# Mutating a minibinder against a bacterial DUF2442 domain-containing protein

The binder covered a surface of the DUF2442 domain-containing protein made up of its N-terminal segment and nearby strands, loops and helices. Acidic side chains lay there among aromatic, aliphatic and proline residues.

Target sequence: MDQLLDVTSVRVKPDYHLELVFENGERRLFDMSSYMDKKPFIRLKPLSLFACASIDYGTVVWPGDIDIAPETLYDRSIPLG

Starting binder, 70 residues: SKFMIGKNELVNILKIYRDLIDPELLKQLEKAKTKEEFSKTMFKVIPQLSGHKKIKYFIRQQFKKVLALN

Modelled complex:
């Protein structure tokens, strides 16, 4: 069953990884590399753009009106402890 | 139940945006009697709001509130 957890913080890590904190306090690591060949995320291949990840409306957003569903981030990430 | 009251209130809010939403999904939301039924349909509705990010976020927050009701 999907959870409705907002993302509250993001930290960009090497190799298109995102360290995430969700509103329930969970810290998780998301590997975005499999998404980087797909629209709209292919536009984020330059690391200078990928590094502009920030939090808005409960999820990770990038310049160019690019975002990713918070449910995807939660369901496809691994816990960091 | 408080869930049913809250669910009906959220459905009424969604009807304001009915031009964005598949009418069959709205009908399913109206008929939903459990959190599981409501959630299954709501997860189909929310992506239809993706062109309207602030509305989508507001609806997600209302949805969380409804799921927390008894």
């Amino acid at each position: 069953m999907d959870q409705l957890l907002d993302v509250t913080s993001v930290r960009v890590k090497p190799d298109y990884h995102l360290e995430l904190v969700f509103e329930n306090g969970e810290r998780r690591l998301f590997d975005m590399s499999s998404y980087m060949d797909k629209k709209p995320f292919i536009r984020l291949k330059p690391l200078s753009l990928f590094a502009c990840a920030s939090i808005d409306y409960g999820t990770v957003v990038w310049p160019g009106d690019i975002d990713i569903a918070p449910e995807t981030l939660y369901d496809r990430s691994i816990p960091l402890g | 139940s408080k869930f049913m009251i809250g669910k009906n209130e959220l459905v009424n809010i969604l009807k304001i945006y009915r031009d964005l939403i598949d009418p069959e999904l709205l009908k399913q939301l109206e008929k939903a009697k459990t959190k599981e039924e409501f959630s299954k349909t709501m997860f189909k509705v929310i992506p239809q709001l993706s062109g309207h990010k602030k509305i989508k976020y507001f609806i997600r927050q209302q949805f969380k509130k409804v799921l927390a009701l008894n």

All structures and binding effects described here were computed, not measured. The starting binder could not be placed reliably on the target. Each mutant was made from, and compared with, the best binder so far, called the working design.

## 1. K56R

Making K56R in helix 4 raised predicted binding. The binder now took up a defined position, with R56 forming a salt bridge to target D67 and resting against target A69 and P70. Arginine's broad guanidinium group probably paired with the carboxylate better than lysine's amine could. This mutant became the working design.

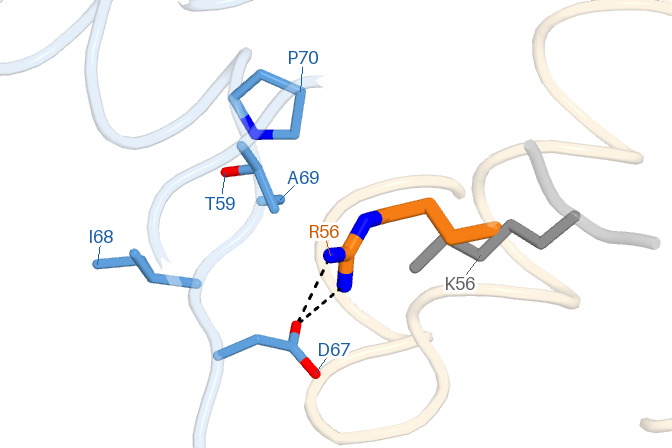
K56R, with the old side chain in gray, the new one in orange, and target residues including D67, A69 and P70 in blue. In every panel, a dashed line is a polar contact in that particular model; the text goes by what most predictions agree on, which may be fewer bonds.

## 2. R60M

The binder with R60M was predicted to fall far short of the working design. In helix 4, R60 had formed salt bridges with target D6 and E71, hydrogen-bonded to the target's L5 backbone and lain against its P70 and E71. Methionine offers neither charge nor a side-chain hydrogen-bond donor, which likely explains why no reliable binding position remained.

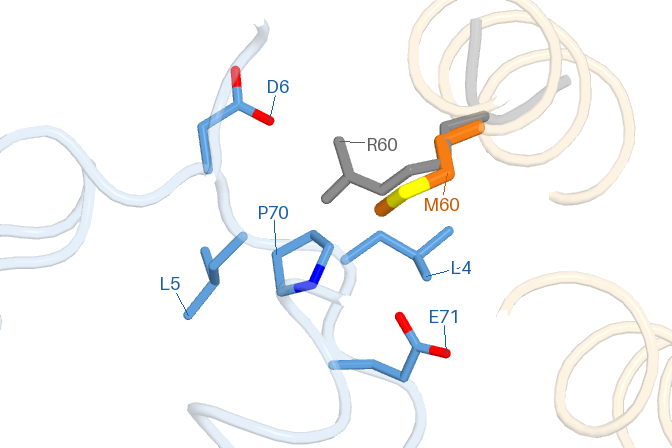
R60M beside target L5, D6, P70 and E71.

## 3. L67R

Once the binder acquired L67R, the modelled complex was more stable. The leucine, in helix 4, had made no lasting contact, whereas arginine donated a hydrogen bond to the backbone of target D2. A long, positive side chain plausibly suited this acidic N-terminal segment. The mutation was kept.

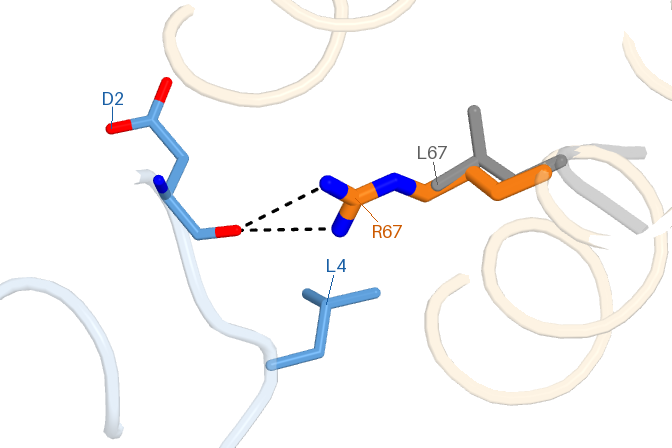
L67R near target D2 and L4.

## 4. R67E

The binder bearing R67E underperformed the working design in the predictions. The hydrogen bond to the target's D2 backbone disappeared, and glutamate found no steady partner. It cannot donate that bond, and nearby target carboxylates may have repelled it. R67 stayed.

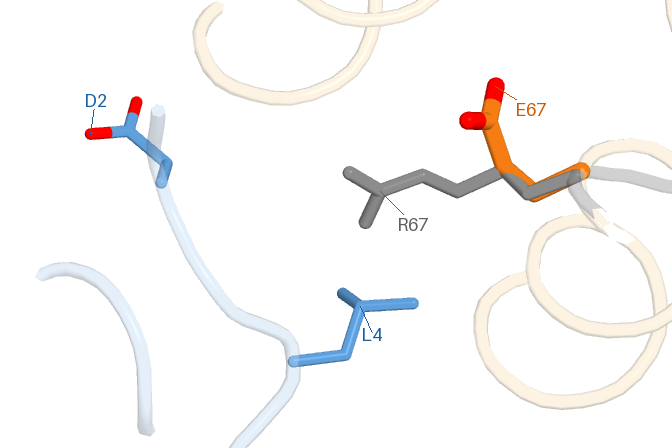
R67E with target D2 and L4.

## 5. R60L

Predicted binding under R60L was severely impaired. With arginine's links to target L5, D6 and E71 gone, the binder could no longer be placed with confidence. As with methionine, a nonpolar side chain apparently could not stand in for those polar interactions.

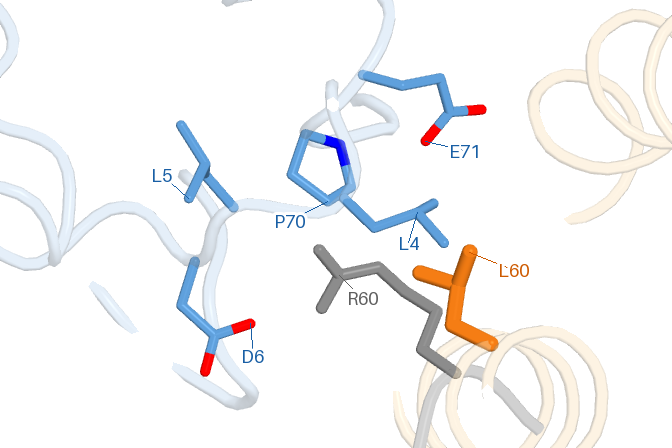
R60L alongside target L5, D6, P70 and E71.

## 6. R60F

Introducing R60F sent predicted binding sharply down. Again the salt bridges to target D6 and E71 were forfeited, and no dependable arrangement emerged. Aromatic bulk did not rescue the position, suggesting that it needed arginine's charge and hydrogen bonding. The working design retained R60.

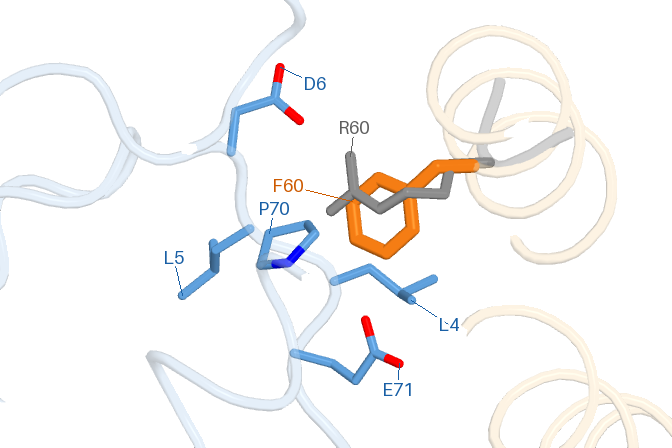
R60F among target L5, D6, P70 and E71.

## 7. R56F

The binder with R56F was computed to bind far more weakly than the working design. The ring lay against target Y57, T59, D67, A69 and P70, but the salt bridge to D67 was lost, as was that between binder K53 and target D56. Binder S50 gained contacts with target I68 and A69, and binder G51 a backbone-to-backbone hydrogen bond with target D67. These gains apparently could not replace the charge pairs.

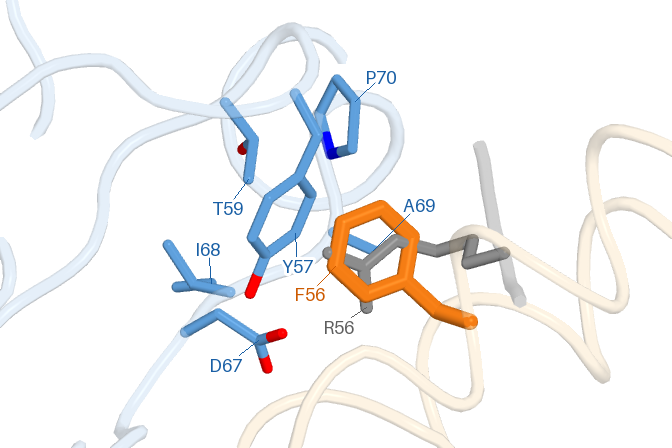
R56F facing target Y57, T59, D67, A69 and P70.

## 8. R56K

With the reversion R56K, the predicted complex became less stable. Lysine kept the charge but had no steady hold on target D67, A69 or P70. Elsewhere, binder K53 switched from target D56 to D65 and binder Q61 reached target D6, while binder F43 and G51 lost contacts with target Q3 and D67, respectively. Charge alone seemed insufficient, and R56 stayed.

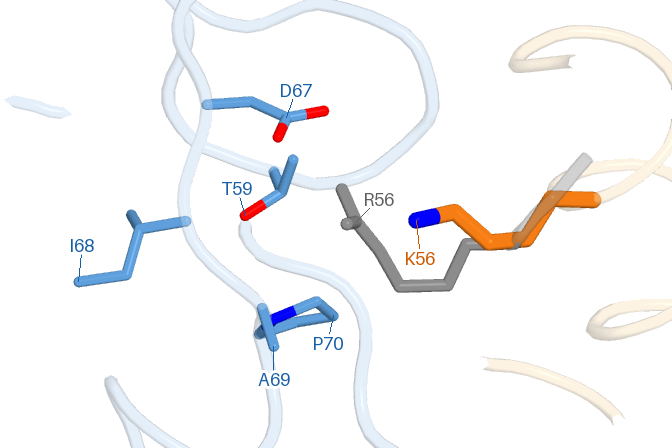
R56K near target D67, A69 and P70.

## 9. S50I

The binder bearing S50I far outperformed the working design in predicted binding. Serine, in the loop before helix 4, had hydrogen-bonded to the backbone of target D67. Isoleucine instead nestled against target P40 and F41, and covering these nonpolar rings probably drove the gain. The binder's K53 backbone also gained a hydrogen bond to target D67, while binder R56 lost touch with target P70. S50I was carried forward.

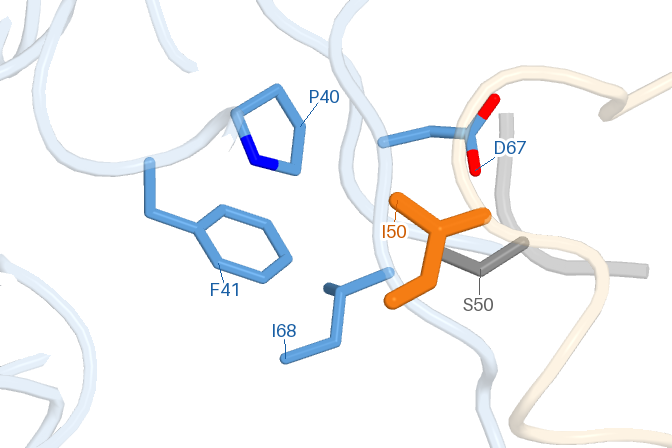
S50I with target P40, F41, D67 and I68.

## 10. V11I

Modelled binding under V11I was greatly impaired. Neither valine nor isoleucine at this helix 1 position touched the target consistently, so the contacts did not explain the result. The extra carbon may have disturbed the binder's own packing.

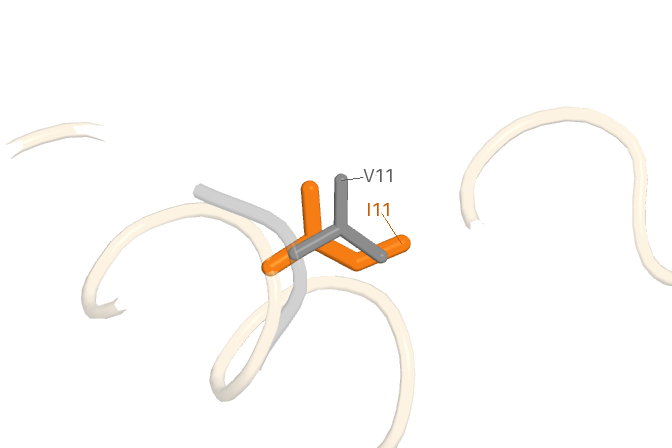
V11I, with no target residue close enough to be drawn.

## 11. Y57L

Making Y57L in helix 4 cut predicted binding steeply. The binder's tyrosine had leaned against the target's own Y57, and with leucine the complex had no trustworthy arrangement. The smaller, branched side chain presumably could not reproduce the contact between aromatic residues. The tyrosine was retained.

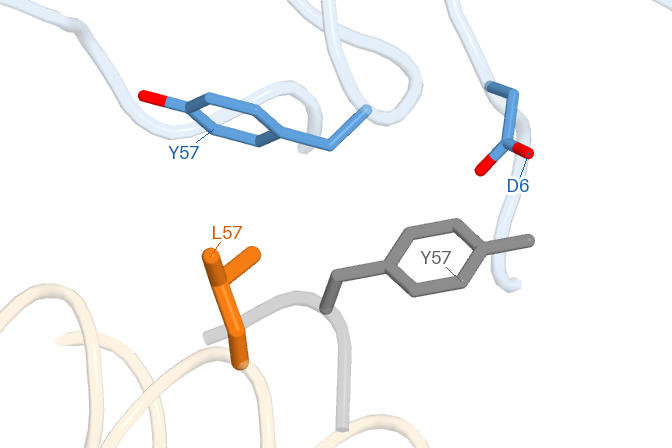
Binder mutation Y57L opposite target D6 and Y57.

## 12. R56L

The binder with R56L was predicted to trail the working design. Leucine gave up the salt bridge to target D67 and only grazed the stretch from there to P70. Binder I50 shifted from target P40 and F41 to I68 and A69, binder I46 met target E71, and the binder's H52 backbone lost its bond to target D67. Like the other replacements, this pointed to the value of arginine's salt bridge.

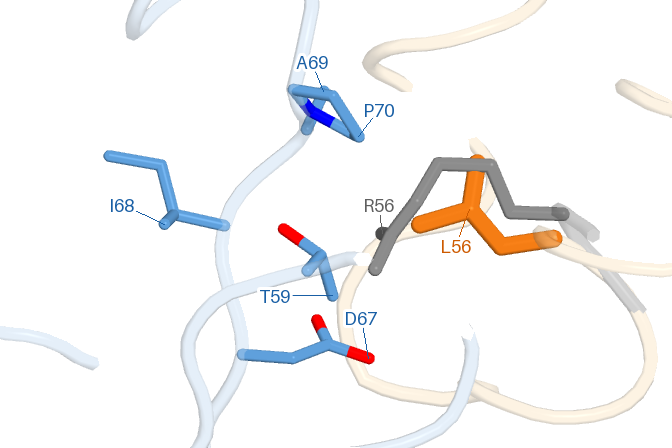
R56L beside target D67, I68, A69 and P70.

## 13. K53Y

When the binder acquired K53Y in helix 4, the computed complex was much less stable. Lysine had formed a salt bridge with target D56 and touched target Y57. Tyrosine hydrogen-bonded to D56 and also lay against target Y57, V61 and D67, but the backbone bonds from binder positions 52 and 53 to target D67 were lost. Broader packing seemed a poor trade for these polar links.

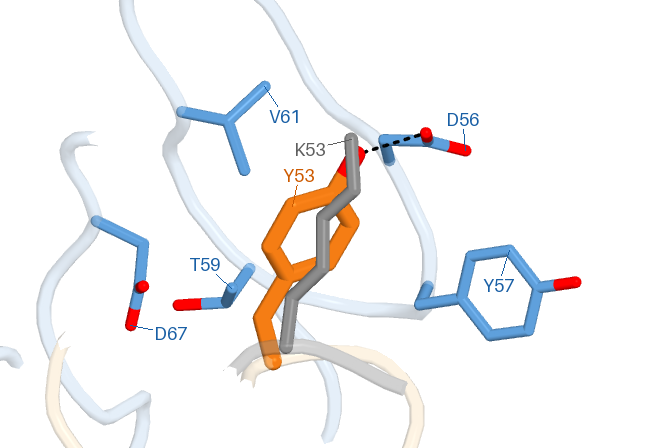
K53Y amid target D56, Y57, V61 and D67.

## 14. F43Y

The binder bearing F43Y did far worse than the working design in the predictions. From helix 3, phenylalanine had contacted target D2, Q3, L4 and E71; tyrosine kept D2 and L4 but exchanged the others for M1. The added hydroxyl may have forced a wider shift, since binder I50 left target F41 and binder H52 lost its backbone bond to target D67. Binder K53 moved from target D56 to D65, and a new bond from binder R60 to the target's L4 backbone did not appear to compensate.

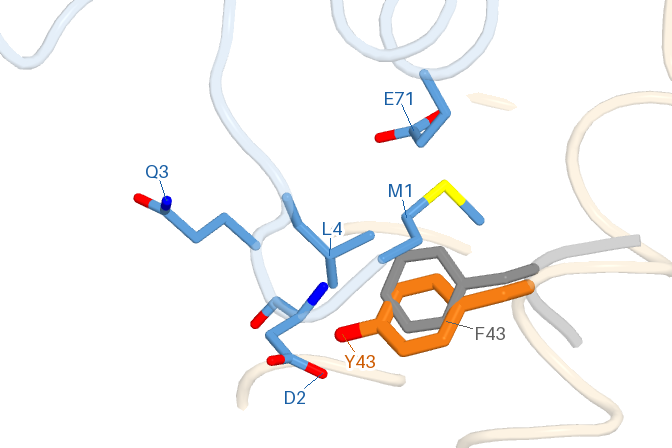
F43Y next to target M1, D2, Q3, L4 and E71.

## 15. H52F

Predicted binding under H52F was improved. Before and after the mutation, this loop residue hydrogen-bonded to target D67 through its backbone, so the contacts left the gain unexplained. Phenylalanine may have steadied the loop. H52F joined the working design.

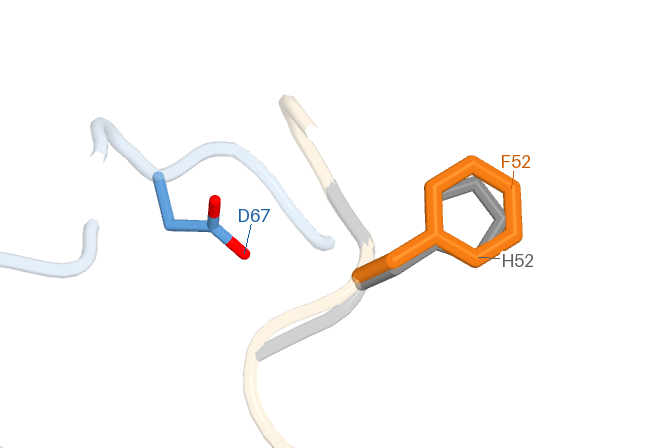
H52F beside target D67.

## 16. E24K

Making E24K left predicted binding about where it was. Neither side chain at this helix 2 position made lasting contact with the target, which probably explains why reversing the charge mattered little. The mutation was not adopted.

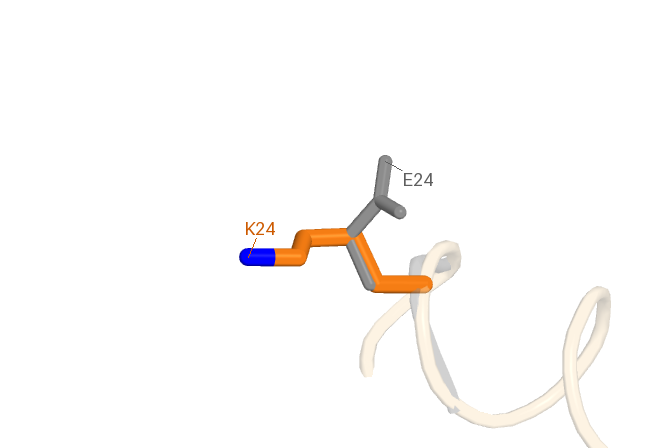
E24K, with no target residue near enough to appear.

## The final design and what the target favored

The best design combined S50I, H52F, K56R and L67R. It was predicted to bind far better than the starting binder, with a confidently modelled interface.

Final sequence: SKFMIGKNELVNILKIYRDLIDPELLKQLEKAKTKEEFSKTMFKVIPQLIGFKKIRYFIRQQFKKVRALN

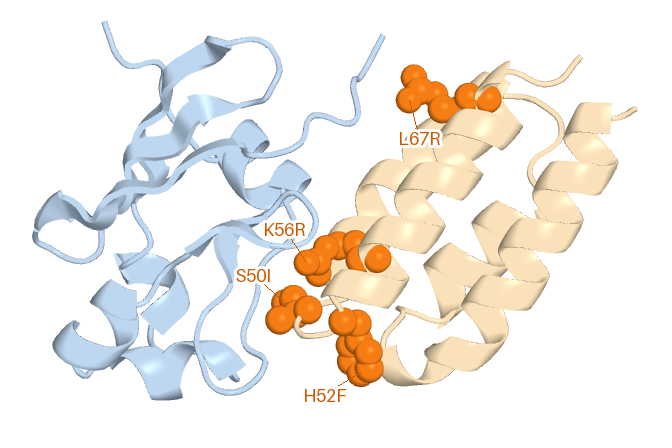
The whole final complex, with the target in pale blue, the binder in pale orange and the side chains that differ from the start as orange spheres.

The predictions favored a basic face on helix 4. Binder K53 paired with target D56, R56 with target D67, and R60 with target D6 and E71, while R67 reached the target's D2 backbone. At binder position 56, arginine was preferred even to lysine.

Around these charges, they favored isoleucine at binder position 50 against target P40 and F41, tyrosine at 57 against target Y57, and phenylalanine at 43 against the target's N-terminal segment. Phenylalanine was also preferred to histidine at 52, within the stretch of binder backbone that bonded to target D67. Binder K54 touched target Y57, and binder F63 and K64 covered target L4, though these were never varied.

The changes to avoid, according to the predictions, were nonpolar or aromatic replacements for the binder's salt-bridging residues, even where they added packing, along with glutamate at 67, leucine at 57, and the seemingly mild F43Y and V11I.